The target is an AraC effector-binding domain-containing protein.

Target sequence: MTFEFDFSEQEAQNIIAIRTRSAAQDLPQVLGKAFGTLLNYINEMGVQATGAPFVGYFNMDMQDLDIEVGFPVAEPLAEKGEIKPGTIPAGKQLSCLYKGPYSQIEPAYNAIMDYAAANNYAWTGACYEFYLNDPADTPESELLTKIVMLIK

Starting binder sequence: SDVFILLFEIMLAFRFYGSDPEAMEEFFKAIEKDRNIDFESEEFQNDYGITYEDIIEMYEEFLKSLQ

Here is the predicted structure of the unmutated complex.
Amino acid sequence: MTFEFDFSEQEAQNIIAIRTRSAAQDLPQVLGKAFGTLLNYINEMGVQATGAPFVGYFNMDMQDLDIEVGFPVAEPLAEKGEIKPGTIPAGKQLSCLYKGPYSQIEPAYNAIMDYAAANNYAWTGACYEFYLNDPADTPESELLTKIVMLIK
Amino acid sequence: SDVFILLFEIMLAFRFYGSDPEAMEEFFKAIEKDRNIDFESEEFQNDYGITYEDIIEMYEEFLKSLQ
């Protein structure tokens, strides 16, 4: 499996998101609940996401992951409970596109990490997964996930 | 949609627990309880457009991919 990498400078991206903690074993239910809450909010506000749903990961403690579940938006939106406006910060990004089942994404992470090391890109410790197509309409072999590493 | 979220959760569970059948069984039970659904019911099929057999087939395909 070969991966294509993109290194770029990006502007800040407005988001609407829930920032929370989760053990890795709880992620399916925590992420599902967060996305459900966010989708209800987006419908209630009568707005549209400007891009794919995402999960941000800000540490590597599998017993206590620091995560951010959200949607890109055109403008900052109002807070509601745990839902907060925010940004994906401006700066350098290294990304690759993974095609396949979510369960088989590990080779893509290995590849992007190896590429970053080979090119002396200093990872900030923050990464994002963007889910570019809908599993309700897409065979698992055709699912598209964009992996984005924030670079110093 | 409800179908998107359910399938997303199931496919993520394959990612994090799929090689452990007891963990997957507990996950399916937790989903049924939390969402107040019965995967084997006709109501589930009507509401979600998929069956329990569809879900088990997805899991079996995942298990084959580990070989």

Every structure and every effect on binding described here comes from computation rather than measurement.

## Design 1: positions 17 and 62

We begin with alanine in place of the binder's Tyr17 and arginine in place of Phe62, a pair expected to reduce affinity. In the starting design, our incumbent, Tyr17 on helix 1 lies against the target's Gln25 and Pro28 and hydrogen-bonds to Gln29, while Phe62 on helix 4 meets target Ser103. The variant cannot be placed reliably, and we cannot separate the two mutations.

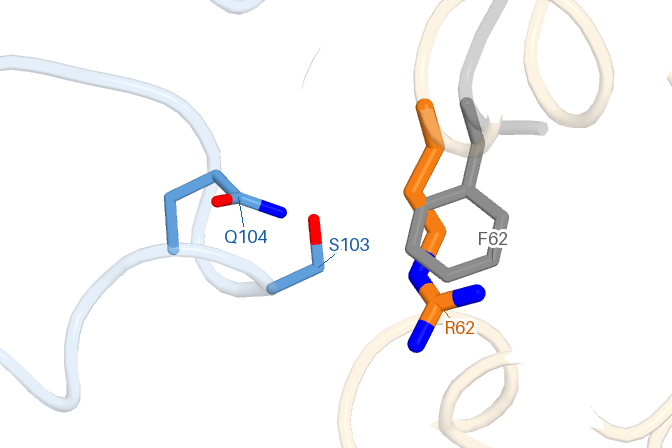
Arginine (orange) in place of the binder's Phe62 (gray), with target Ser103 and Gln104 in blue. In every panel, a dashed line is a polar contact in that particular model; the text follows the consensus of the predictions, so the two can differ.

## Design 2: positions 8 and 9

With leucine in place of Phe8 and tyrosine in place of Glu9, both on helix 1, we expect a weaker binder. Phe8 nestles among the target's Leu31, Phe35, Tyr102 and Tyr131, and Glu9 rests on target Pro28 and Gly32. Leucine may fill that aromatic pocket less well, though the new arrangement is uncertain.

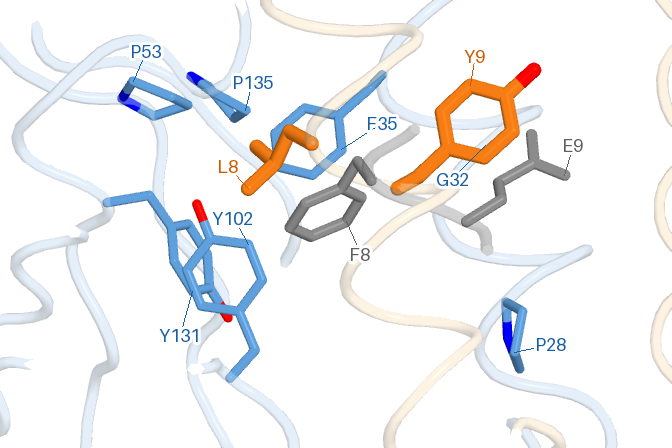
Leucine in place of Phe8 and tyrosine in place of Glu9, near target Pro28, Gly32, Phe35 and Tyr102.

## Design 3: positions 7 and 11

On the same helix, phenylalanine in place of Leu7 and isoleucine in place of Met11 are expected to reduce affinity. Leu7 touches the target's Pro135 and Ala136, and Met11 reaches target Tyr102, Pro135 and Glu140. Branched isoleucine may lack that reach, but we have no dependable structure to check.

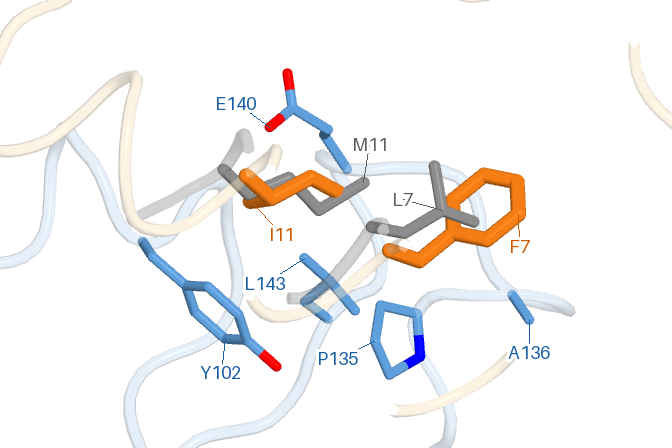
Isoleucine in place of Met11 and phenylalanine in place of Leu7, beside target Tyr102, Pro135, Ala136 and Glu140.

## Design 4: position 19

Glycine in place of Ser19 is expected to make a weaker binder. This loop residue has no consistent contact with the target, and the variant's placement is unclear, so contacts do not explain the result.

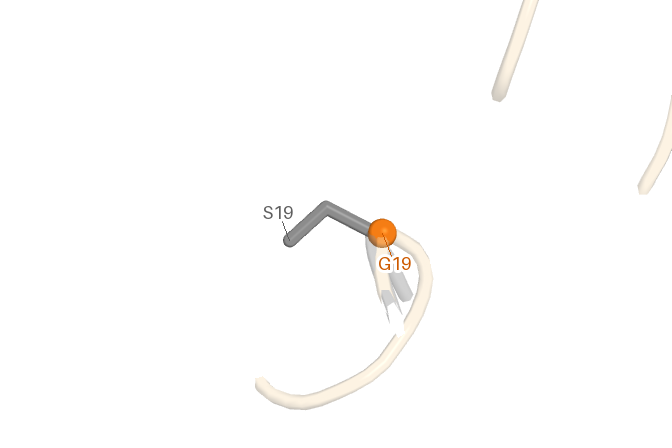
Glycine in place of Ser19, overlaid on the incumbent's pose, with no target residue close enough to draw.

## Design 5: position 9

Tryptophan in place of the binder's Glu9 is expected to reduce affinity. Glutamate lies against the target helix at Pro28 and Gly32. A bulky ring may fit poorly there, although the prediction settles on no clear binding arrangement.

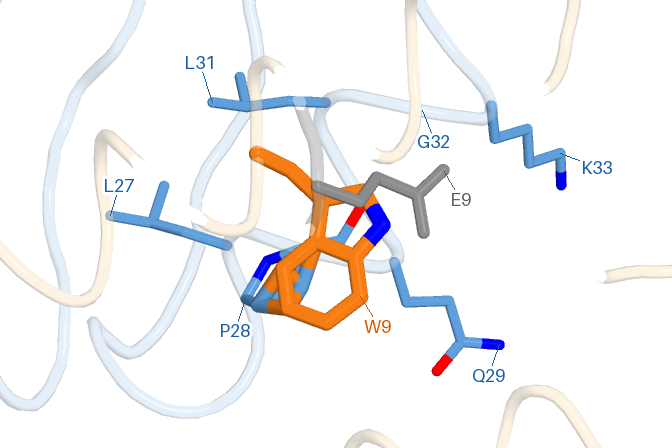
Tryptophan in place of Glu9, with target Pro28, Gln29, Gly32 and Lys33.

## Design 6: positions 11 and 17

Now take arginine in place of Met11 and isoleucine in place of Tyr17. This design is expected to be a much stronger binder, and it becomes the incumbent, carrying both mutations forward.

Arg11 keeps methionine's contacts with target Tyr102 and Glu140, no longer packs against Pro135, and adds a hydrogen bond to the backbone of target Thr138. A long side chain tipped with hydrogen-bond donors plausibly suits this loop. Ile17 retains only target Gln25, giving up Pro28 and the bond to Gln29. Since the mutations arrive together, neither gets sole credit.

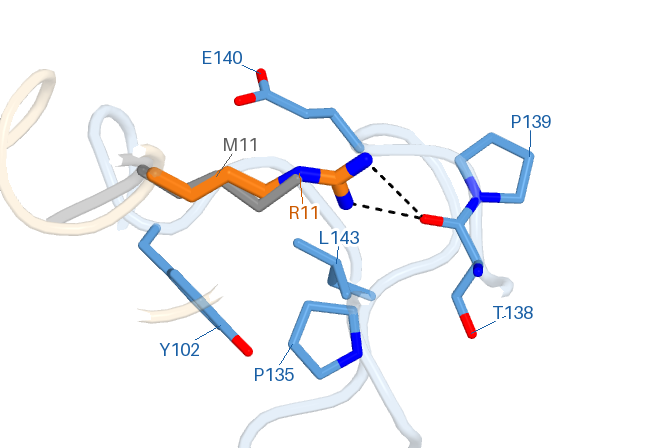
Arginine in place of Met11, among target Tyr102, Pro135, Thr138 and Glu140.

## Design 7: position 9

Against the new incumbent, isoleucine in place of Glu9 is expected to reduce affinity sharply. Contact shifts from target Gly32 to Pro28, and the binder's Arg11 even gains a hydrogen bond to the backbone of target Pro135. These changes do not explain so large a loss.

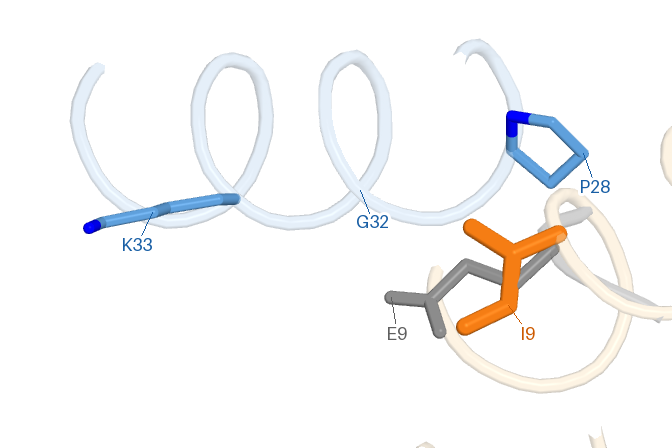
Isoleucine in place of Glu9, beside target Pro28, Gly32 and Lys33.

## Design 8: positions 9 and 13

Combine isoleucine in place of Glu9 with glycine in place of Ala13, and we expect a much weaker binder. Ile9 touches target Pro28 as well as Gly32, but Gly13 only grazes the Pro28 that alanine rests on, and the binder's Leu12 loses target Leu31. Glycine may loosen helix 1, yet isoleucine alone already brings a large predicted loss.

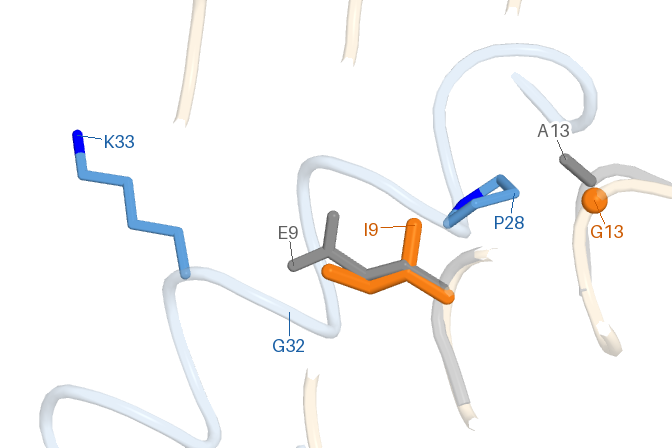
Isoleucine in place of Glu9 and glycine in place of Ala13, near target Pro28 and Gly32.

## Design 9: positions 16 and 65

Isoleucine in place of Phe16, together with asparagine in place of Ser65, is expected to reduce affinity greatly. Phe16 on helix 1 covers the target's Ala24, Leu27 and Pro28, whereas Ser65 on helix 4 just brushes target Gln104. Losing the broad ring seems the likelier cause, but it is not tried alone and the variant's position is unresolved.

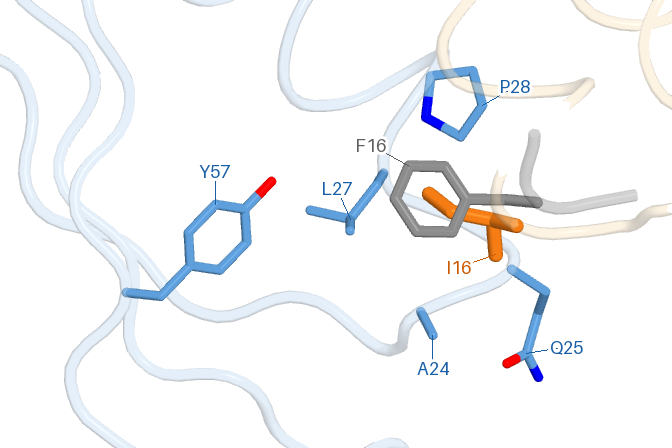
Isoleucine in place of Phe16, with target Ala24, Leu27 and Pro28.

## Design 10: positions 6 and 9

A design with isoleucine in place of Leu6 and phenylalanine in place of Glu9 is expected to be a far weaker binder. Leu6, on helix 1, makes no lasting target contact, while Glu9 meets target Gly32. No trustworthy complex emerges, but the result fits the idea that position 9 prefers a flexible, charged side chain.

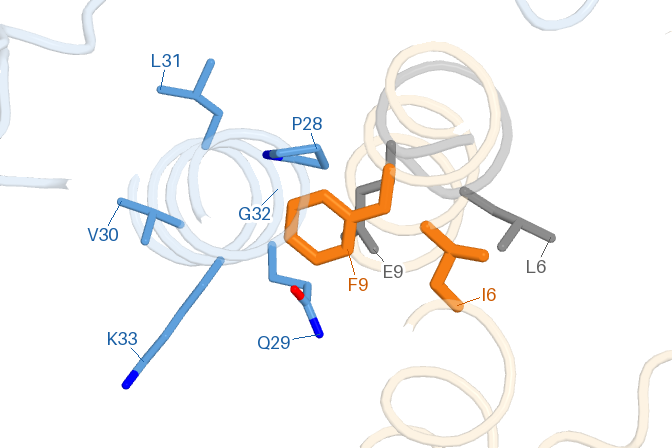
Phenylalanine in place of Glu9 and isoleucine in place of Leu6, overlaid on the incumbent's pose near target Pro28, Gly32 and Lys33.

## Design 11: positions 8 and 27

Proline in place of Phe8 and alanine in place of Phe27 are expected to reduce affinity severely. One ring leaves the target's aromatic pocket, and the other, on binder helix 2, leaves target Pro28 and Gln29. Proline may also distort helix 1. Without a reliable model of this complex, these remain possible causes only.

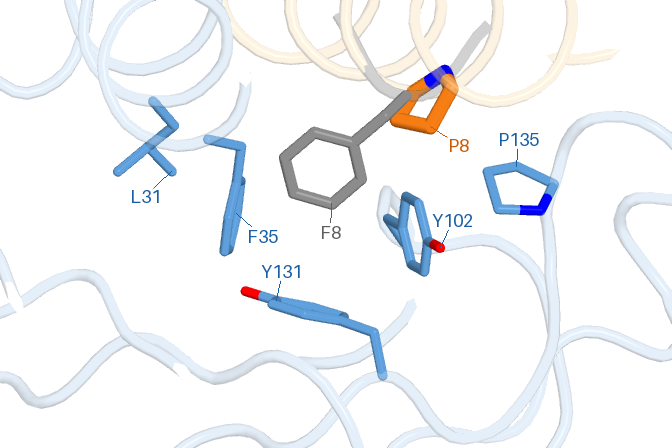
Proline in place of Phe8, overlaid on the incumbent's pose among target Leu31, Phe35, Tyr102 and Tyr131.

## Design 12: position 4

Tryptophan in place of Phe4, near the start of helix 1, is expected to enhance affinity. This design becomes the incumbent, with Trp4 joining Arg11 and Ile17.

Phenylalanine touches the target's Leu39, Asp134 and Pro135. Tryptophan gives up Asp134, keeps the others, and reaches target Phe35, Pro53 and Phe71, so its larger ring probably fills this hydrophobic hollow better. Meanwhile, the binder's Ile5 shifts from target Leu39 to Phe35, and its Arg15 picks up target Ile105.

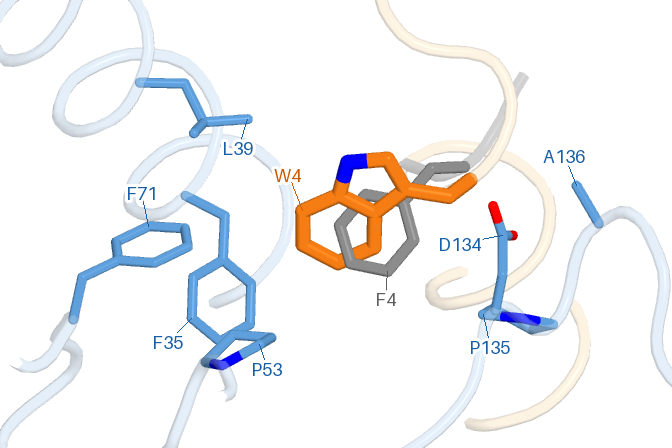
Tryptophan in place of Phe4, with target Phe35, Leu39, Pro53, Phe71 and Pro135.

## Design 13: position 12

With tyrosine in place of Leu12 on helix 1, we expect a much weaker binder. Tyrosine keeps leucine's contacts with target Pro28 and Leu31, adds Leu27, Tyr102 and Tyr131, and hydrogen-bonds to target Tyr57. The binder's Phe14 and Glu61 also reach target Glu140.

However, the binder's Val3, Trp4 and Glu9 lose target Ala136, Pro135 and Gly32, respectively. The larger ring may lever the helix out of its seat, so added contacts need not mean a better fit.

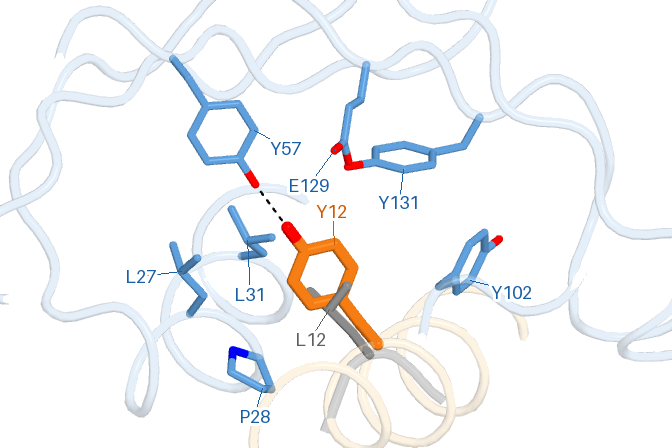
Tyrosine in place of Leu12, among target Leu27, Leu31, Tyr57, Tyr102 and Tyr131.

## Design 14: position 15

Phenylalanine in place of Arg15 is expected to reduce affinity steeply. From binder helix 1, arginine runs along the target's Tyr102, Ser103 and Ile105 and forms a salt bridge with Glu129. The new contacts are uncertain, but an uncharged ring cannot supply that bridge.

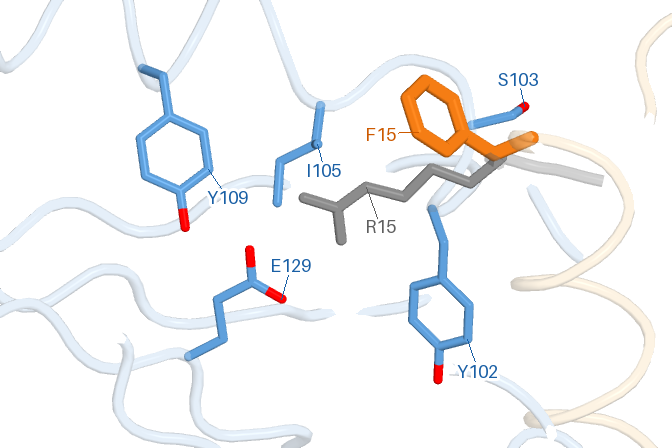
Phenylalanine in place of Arg15, overlaid on the incumbent's pose beside target Tyr102, Ile105 and Glu129.

## Design 15: positions 8 and 11

Leucine in place of Phe8, with glutamine in place of Arg11, is expected to give a weaker binder. Leu8 stays in the aromatic pocket but loses target Leu31. Gln11 still touches target Tyr102 and Glu140, but lacks arginine's hydrogen bonds to the target backbone at Pro135 and Thr138. Elsewhere, binder Leu12 loses target Leu31 and binder Arg15 loses target Tyr102, while binder Met58 gains target Glu140. Either replacement may simply be too short.

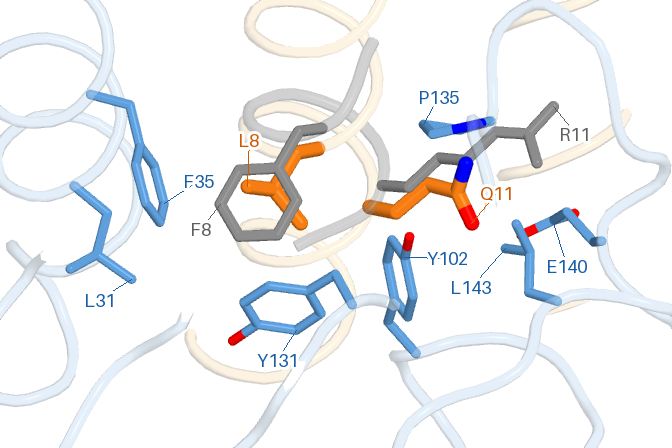
Glutamine in place of Arg11 and leucine in place of Phe8, with target Leu31, Phe35, Tyr102, Pro135 and Glu140.

## Design 16: position 15

Isoleucine in place of the binder's Arg15 is expected to reduce affinity greatly. We cannot place this variant with confidence, but isoleucine, like phenylalanine, has no charge to pair with target Glu129. Hydrophobic packing alone seems insufficient here.

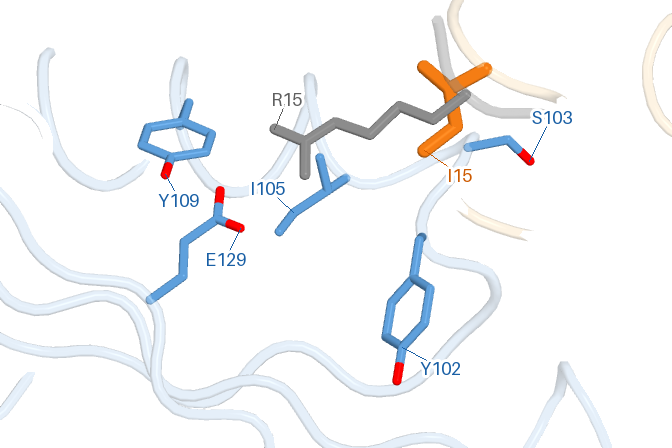
Isoleucine in place of Arg15, overlaid on the incumbent's pose near target Tyr102, Ile105 and Glu129.

## What this target wants

The best of the series is design 12, which carries Trp4, Arg11 and Ile17 and is expected to be a much stronger binder than the start.

Its sequence: SDVWILLFEIRLAFRFIGSDPEAMEEFFKAIEKDRNIDFESEEFQNDYGITYEDIIEMYEEFLKSLQ

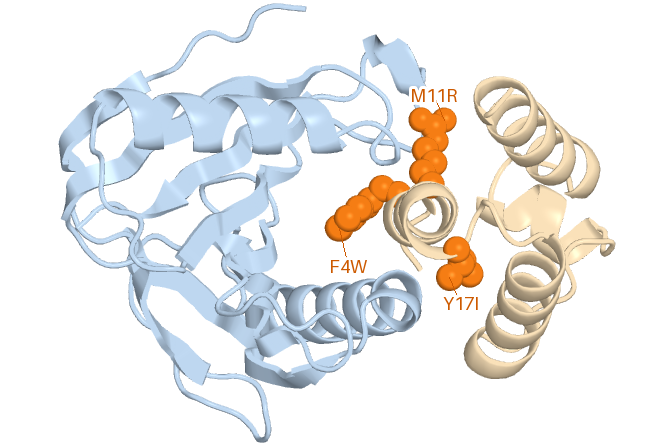
The final complex, with the target pale blue, the binder pale orange and side chains that differ from the start as orange spheres.

The predictions favor an interface carried by binder helix 1, with tryptophan at position 4 in the hydrophobic hollow, compact leucine at 12, and arginine at 15 paired with target Glu129. Glutamate at 9 outranks every replacement tried, for reasons the contacts leave open.

On the less direct evidence of paired mutations, they also favor phenylalanine at 8 in the aromatic pocket and at 16 over target Leu27 and Pro28, and arginine at 11 bonding to the target's loop backbone, accompanied by isoleucine at 17.

They disfavor aromatic or branched hydrophobic residues at 9, tyrosine at 12, hydrophobic replacements at 15, and glycine at 19. Extra bulk appears to help only where the target has room for it.